# Designing a minibinder for a DUF2283 domain-containing protein

Target, a DUF2283 domain-containing protein: MKIEYDSKHDLMNIEFLPGEPIVDSLEVNGVVIDYGKDGKIVSIEILDASERTQKDPLGKLDFSVIRDAVAV

Starting binder: GKEEIARELRELLEKIVDDPSSENFLAARRFMKNNGVPMEFIYDVYKAWSALKKVVDAAEANGGEDGGLEDVVEARAAFADFVDEFIEELLRQ

Modelled complex:
């Protein structure tokens, strides 16, 4: 999984399945969802990304994984 | 190879000249992503498509007034010139 921000082009990209061929895409208001076979999401691309946040997309990034705390 | 990629990509981009729909843009974008074309090239296509689409959409909203038709003709020619330059640059890689 790859998360990148291209500041030259103001583009945020989330690649879930790098290298998977894209067979279909959907664009809604500058958000592009790429689909592979079987309807899996290959990537999500957000155009004009800085316009969608109150701050620089790279200025503050909170990333967390919320897990069920299952005892071994 | 590159030459085959460039030929197919030109065909996809030339469909945008006549019909700058999201579907035609996304088909070209999808082809570029599937063939590993660098993001810089994909972004250049996005900007050129957006500029053409804005002109065509504005002309359609105005019911095809004379000024709007002239703008569309100019925008289509500009996009066709962009395609020629874009393919040349892609082949120089």
């Amino acid at each position: 999984m790859k998360i990148e921000y291209d500041s030259k082009h103001d583009l945020m990209n989330i690649e879930f399945l790098p290298g998977e061929p894209i067979v279909d895409s959907l664009e809604v208001n500058g958000v592009v969802i790429d689909y592979g076979k079987d309807g899996k999401i290959v990537s999500i691309e957000i155009l004009d990304a800085s316009e969608r946040t109150q701050k620089d997309p790279l200025g503050k990034l909170d990333f967390s994984v919320i897990r069920d705390a299952v005892a071994v | 190879g590159k030459e085959e990629i460039a030929r197919e990509l030109r065909e996809l981009l030339e469909k945008i000249v006549d019909d700058p729909s999201s579907e035609n843009f996304l088909a070209a974008r999808r082809f570029m992503k599937n063939n590993g074309v660098p993001m810089e090239f994909i972004y250049d296509v996005y900007k050129a498509w957006s500029a053409l689409k804005k002109v065509v959409d504005a002309a359609e909203a105005n019911g095809g007034e004379d000024g709007g038709l002239e703008d569309v003709v100019e925008a289509r020619a500009a996009f066709a010139d962009f395609v020629d330059e874009f393919i040349e640059e892609l082949l120089r890689q």

Every structure and outcome here is a computed prediction, with nothing measured in a lab.

## Round 1: L26→N

Is predicted binding lower or higher after L26→N in the starting binder's helix 2?

Result: Lower. Binder L26 rests against target strand residues S25, L26, E27 and V32. The polar asparagine variant has no reliable modelled placement, so contacts cannot explain the loss. The starting design remains the baseline.

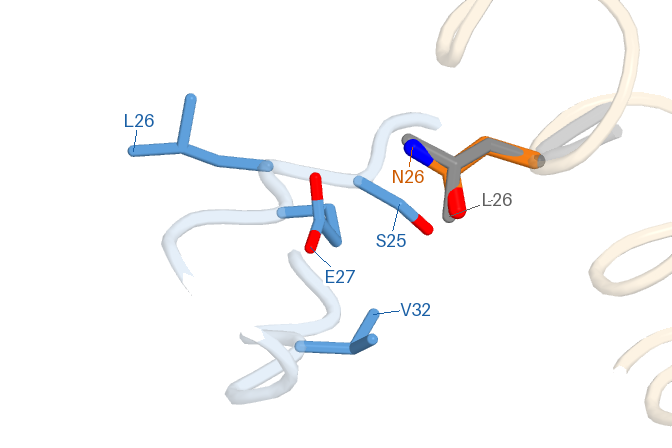
L26→N beside target S25, L26, E27 and V32, with the old side chain gray, the new one orange and target residues blue. Here and below, any dashes link polar atoms that lie close in one sampled model; the text goes by what most predictions agree on, which may be fewer bonds.

## Round 2: M39→K

Is M39→K, in helix 3, a predicted improvement over the baseline?

Result: Yes, an improvement. Methionine touches target D6, whereas lysine forms salt bridges with target E4 and E15. The binder shifts, and its N34 leaves target P21. Pairing with these acids probably outweighs repulsion from nearby target K2. K39 joins the baseline.

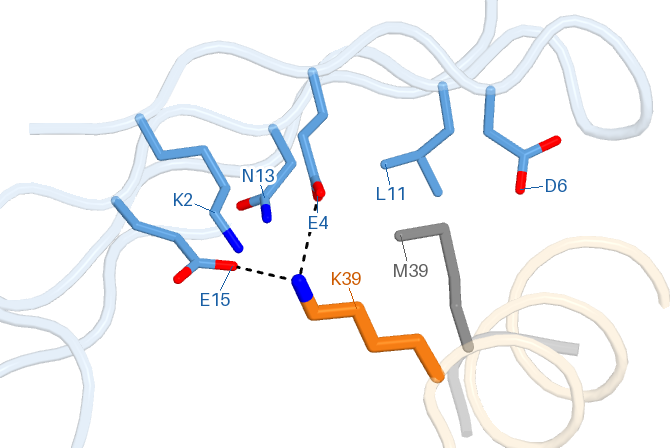
M39→K with target K2, E4, D6 and E15.

## Round 3: L26→A

What is the net effect on predicted binding when the baseline receives L26→A?

Result: No net effect. The short alanine reaches only target S25, and binder E40 loses its salt bridge to target K8. New contacts may compensate: binder F25, R30 and Y46 engage target L47, D24 and D48, respectively. Leucine stays.

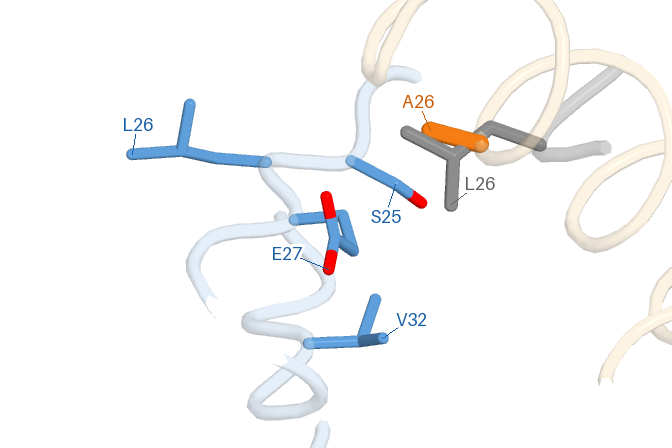
L26→A with target S25, L26, E27 and V32.

## Round 4: L26→E

If we introduce L26→E, should we expect the binder to improve?

Result: No, expect no meaningful change. Glutamate loses target V32 but still lies along target S25, L26 and E27, adding a hydrogen bond to the E27 backbone that may offset the loss. The baseline stands.

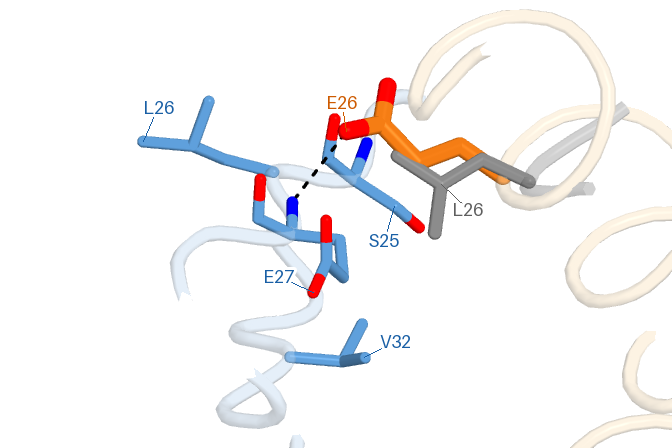
L26→E with target S25, L26, E27 and V32.

## Round 5: S22→A

Is modelled binding lower or higher after S22→A in helix 2?

Result: Neither; essentially the same. Serine hydrogen-bonds to target E27, while alanine, lacking a hydroxyl, only grazes it. That bond appears dispensable here. The baseline keeps serine.

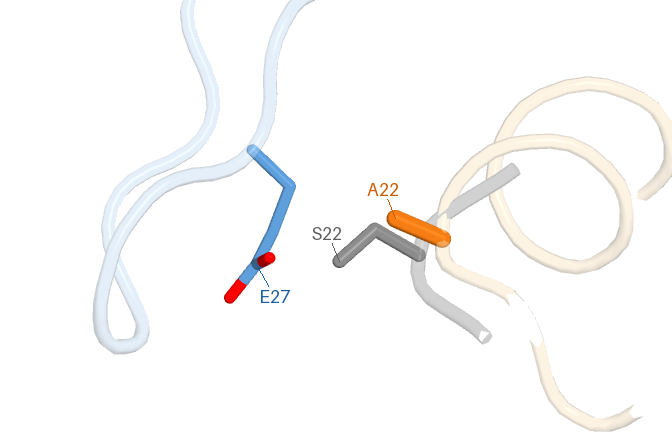
S22→A with target E27.

## Round 6: L26→W

Does L26→W improve on the baseline's predicted binding?

Result: No, it is a large step backward. Tryptophan keeps target E27 and V32 but loses target S25 and L26, and binder S22 loses its hydrogen bond to E27. The bulky ring may fit poorly along this strand. Leucine stays.

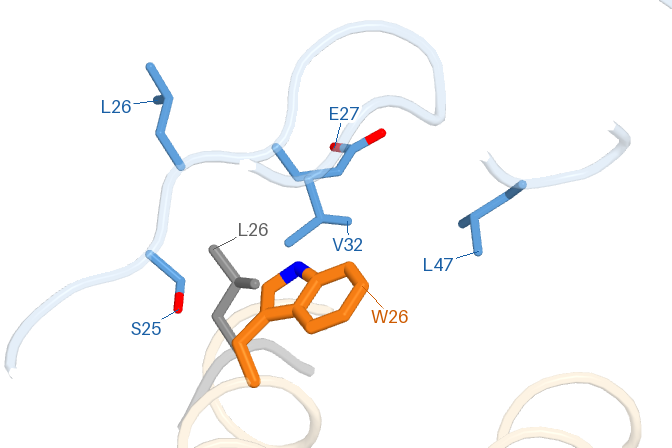
L26→W with target S25, L26, E27, V32 and L47.

## Round 7: Y43→L

What net effect does Y43→L, in helix 3, have on computed binding?

Result: A net loss. Tyrosine spans target D6, H9 and L11, but leucine reaches only H9. Binder S22 and E40 also lose their bonds to target E27 and K8, respectively. The broad ring seems to cover this patch better, and it is retained.

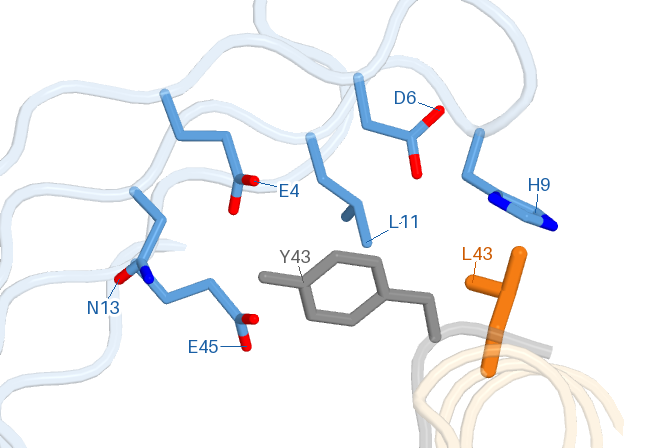
Y43→L with target D6, H9 and L11.

## Round 8: E40→F

Should we expect E40→F, in helix 3, to improve the binder?

Result: Yes, improvement is expected. Glutamate's salt bridge with target loop residue K8 gives way to a glancing contact between phenylalanine and target H9. These contacts do not explain the gain. F40 joins K39 in the baseline.

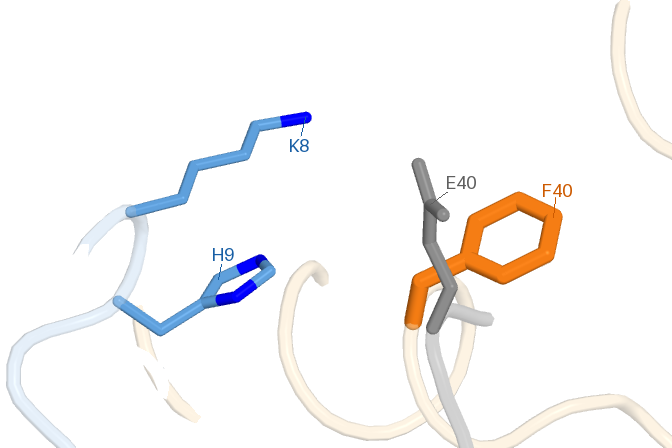
E40→F with target K8 and H9.

## Round 9: K47→N

Does predicted binding fall or rise after K47→N in helix 3?

Result: Neither; it is about the same. Lysine pairs with target D48, whereas asparagine sits against target H9 and hydrogen-bonds to its backbone. Binder L26 and Y46 lose packing with target V32 and G30, respectively. The exchanges appear to balance, and lysine stays.

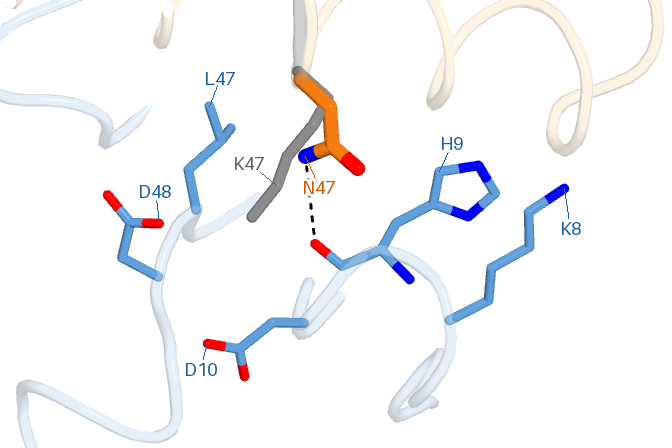
K47→N with target K8, H9 and D48.

## Round 10: W49→R

Is W49→R, in helix 3, predicted to bind better than the baseline?

Result: No, it is on par. Tryptophan's packing against target E27 becomes a salt bridge from arginine. Binder F25 gains target E27, binder Y46 trades target G30 for E45, and binder L26 loses target V32. Either packing or charge pairing seems acceptable here. Tryptophan stays.

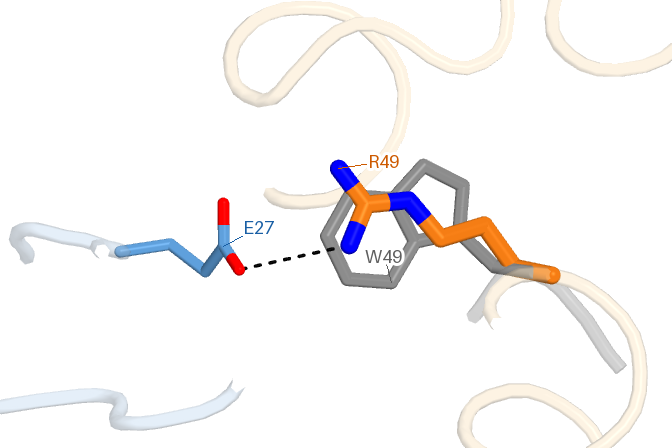
W49→R with target E27.

## Round 11: Y43→L

What is the net effect of Y43→L on predicted binding now that the baseline carries F40?

Result: A large net loss. Leucine holds target H9 and L11 but misses D6. Binder D44 loses its hydrogen bonds to H9, and binder S22 loses packing with target E27. New contacts from binder R30 to target I22, V23 and D24 apparently cannot compensate. Tyrosine stays.

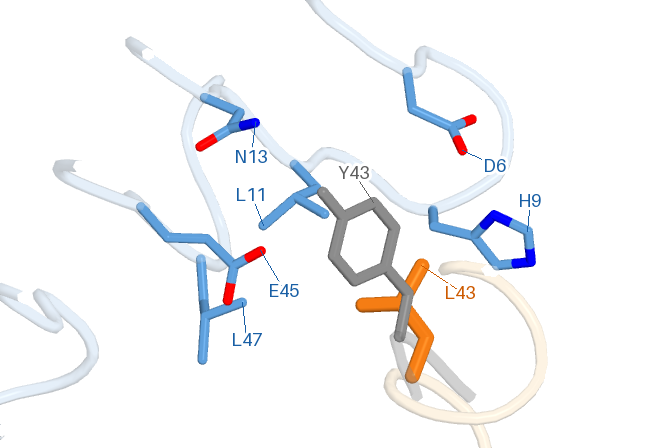
Y43→L with target D6, H9, L11 and N13.

## Round 12: R29→K

If we introduce R29→K in helix 2, should we expect better binding?

Result: No, expect a decline. Lysine preserves the salt bridges with target D34 and E45 but loses arginine's packing against target V32. Binder R30 and K33 gain contacts, while binder Y46 loses packing with target G30. Arginine's shape probably matters alongside its charge, and it is retained.

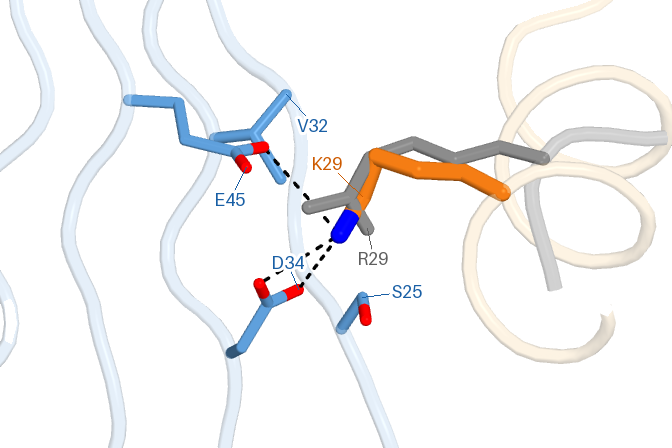
R29→K with target V32, D34 and E45.

## Round 13: Y46→G

Is computed binding lower or higher after Y46→G in helix 3?

Result: Higher. Tyrosine contacts target L11, G30, V32 and L47 and hydrogen-bonds to the G30 backbone, while glycine merely brushes L47. Binder W49 now meets L47, and binder R30 and S50 hydrogen-bond to target S25 and D48, respectively. Binder L26 loses target V32, and binder D44 loses its backbone bond to target H9. Removing the ring may let its neighbours settle more favorably. G46 joins the baseline.

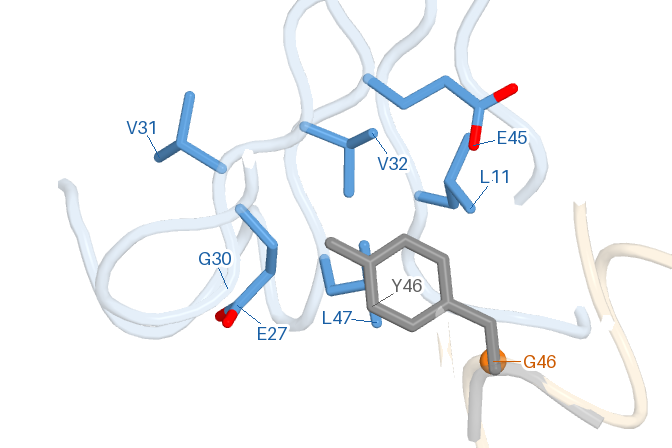
Y46→G with target L11, G30, V32 and L47.

## Round 14: L26→Q

Is L26→Q a predicted improvement over this baseline?

Result: No, it is a large step backward. Glutamine keeps target S25 and E27 but loses target L26. Binder R30 loses its hydrogen bond to S25, although it gains a contact elsewhere, as do binder F25 and K33. Polarity alone is an unlikely cause, since an earlier baseline tolerates glutamate, and the size of the loss remains unexplained. Leucine stays.

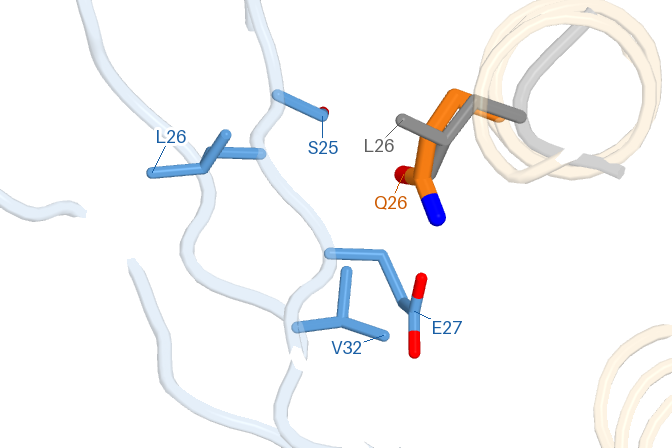
L26→Q with target S25, L26, E27 and V32.

## Round 15: S22→Y

What net effect does S22→Y have on modelled binding?

Result: A net loss. Tyrosine preserves serine's hydrogen bond and packing with target E27, but binder L26 and W49 both lose E27. Binder L26 also trades target L26 for V32, and binder R30 gains target I22 and V23. As alanine is tolerated earlier, the added bulk may be displacing neighbours. Serine stays.

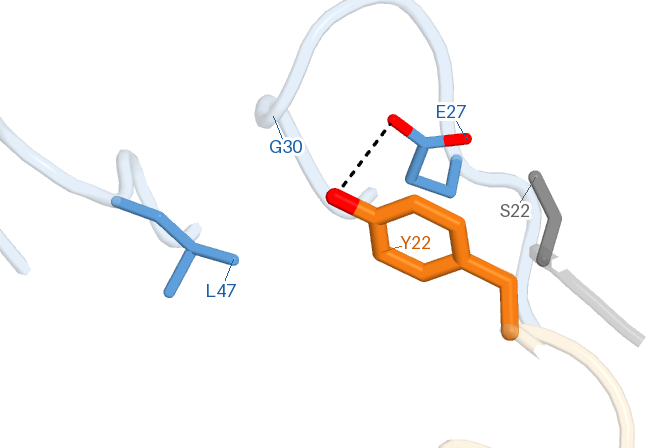
S22→Y with target E27, G30 and L47.

## Round 16: D44→E

Should we expect an improvement from D44→E in helix 3?

Result: No, expect no meaningful change. Both acids hydrogen-bond to target H9. The longer glutamate also leans against it, without evident benefit. The baseline keeps aspartate.

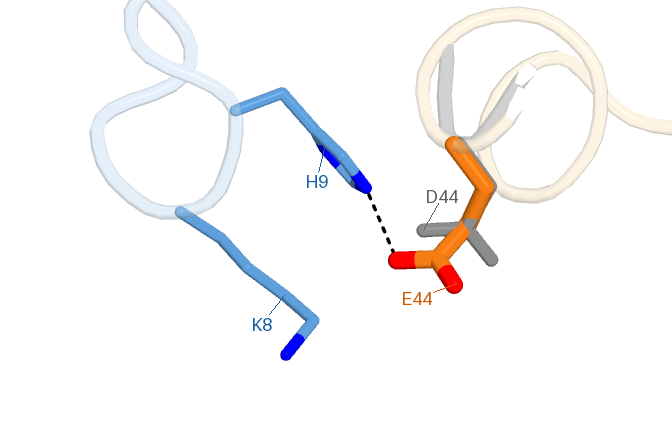
D44→E with target K8 and H9.

## What this target wants from a binder

The best design carries M39→K + E40→F + Y46→G and is predicted to bind far better than the start, with a confidently modelled interface.

Final binder: GKEEIARELRELLEKIVDDPSSENFLAARRFMKNNGVPKFFIYDVGKAWSALKKVVDAAEANGGEDGGLEDVVEARAAFADFVDEFIEELLRQ

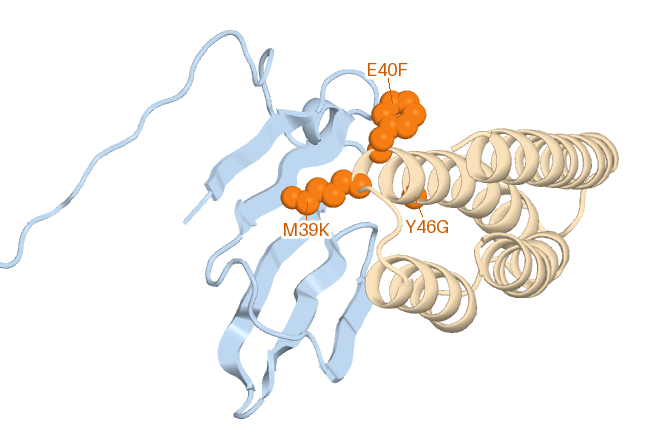
The final complex, with the target pale blue, the binder pale orange and side chains that differ from the start as orange spheres.

On binder helix 3, the predictions favor lysine at 39 facing target E4 and E15, phenylalanine at 40 beside target K8 and H9, and tyrosine at 43 across target D6, H9 and L11. They prefer glycine to tyrosine at 46, with nearby W49 and S50 reaching target L47 and D48. Binder K54 pairs with target D48 and E51, though its importance is untested.

On helix 2, they favor arginine at 29, which combines packing against target V32 with salt bridges to D34 and E45, and a small residue at 22. Leucine suits binder position 26 along the target's S25–E27 strand, with alanine and glutamate comparable on the baseline where they are tried.

The replacements D44→E, K47→N and W49→R each make little predicted difference. The predictions argue against asparagine at 26, tyrosine at 22 and lysine at 29, and most strongly against tryptophan or glutamine at 26 and leucine at 43.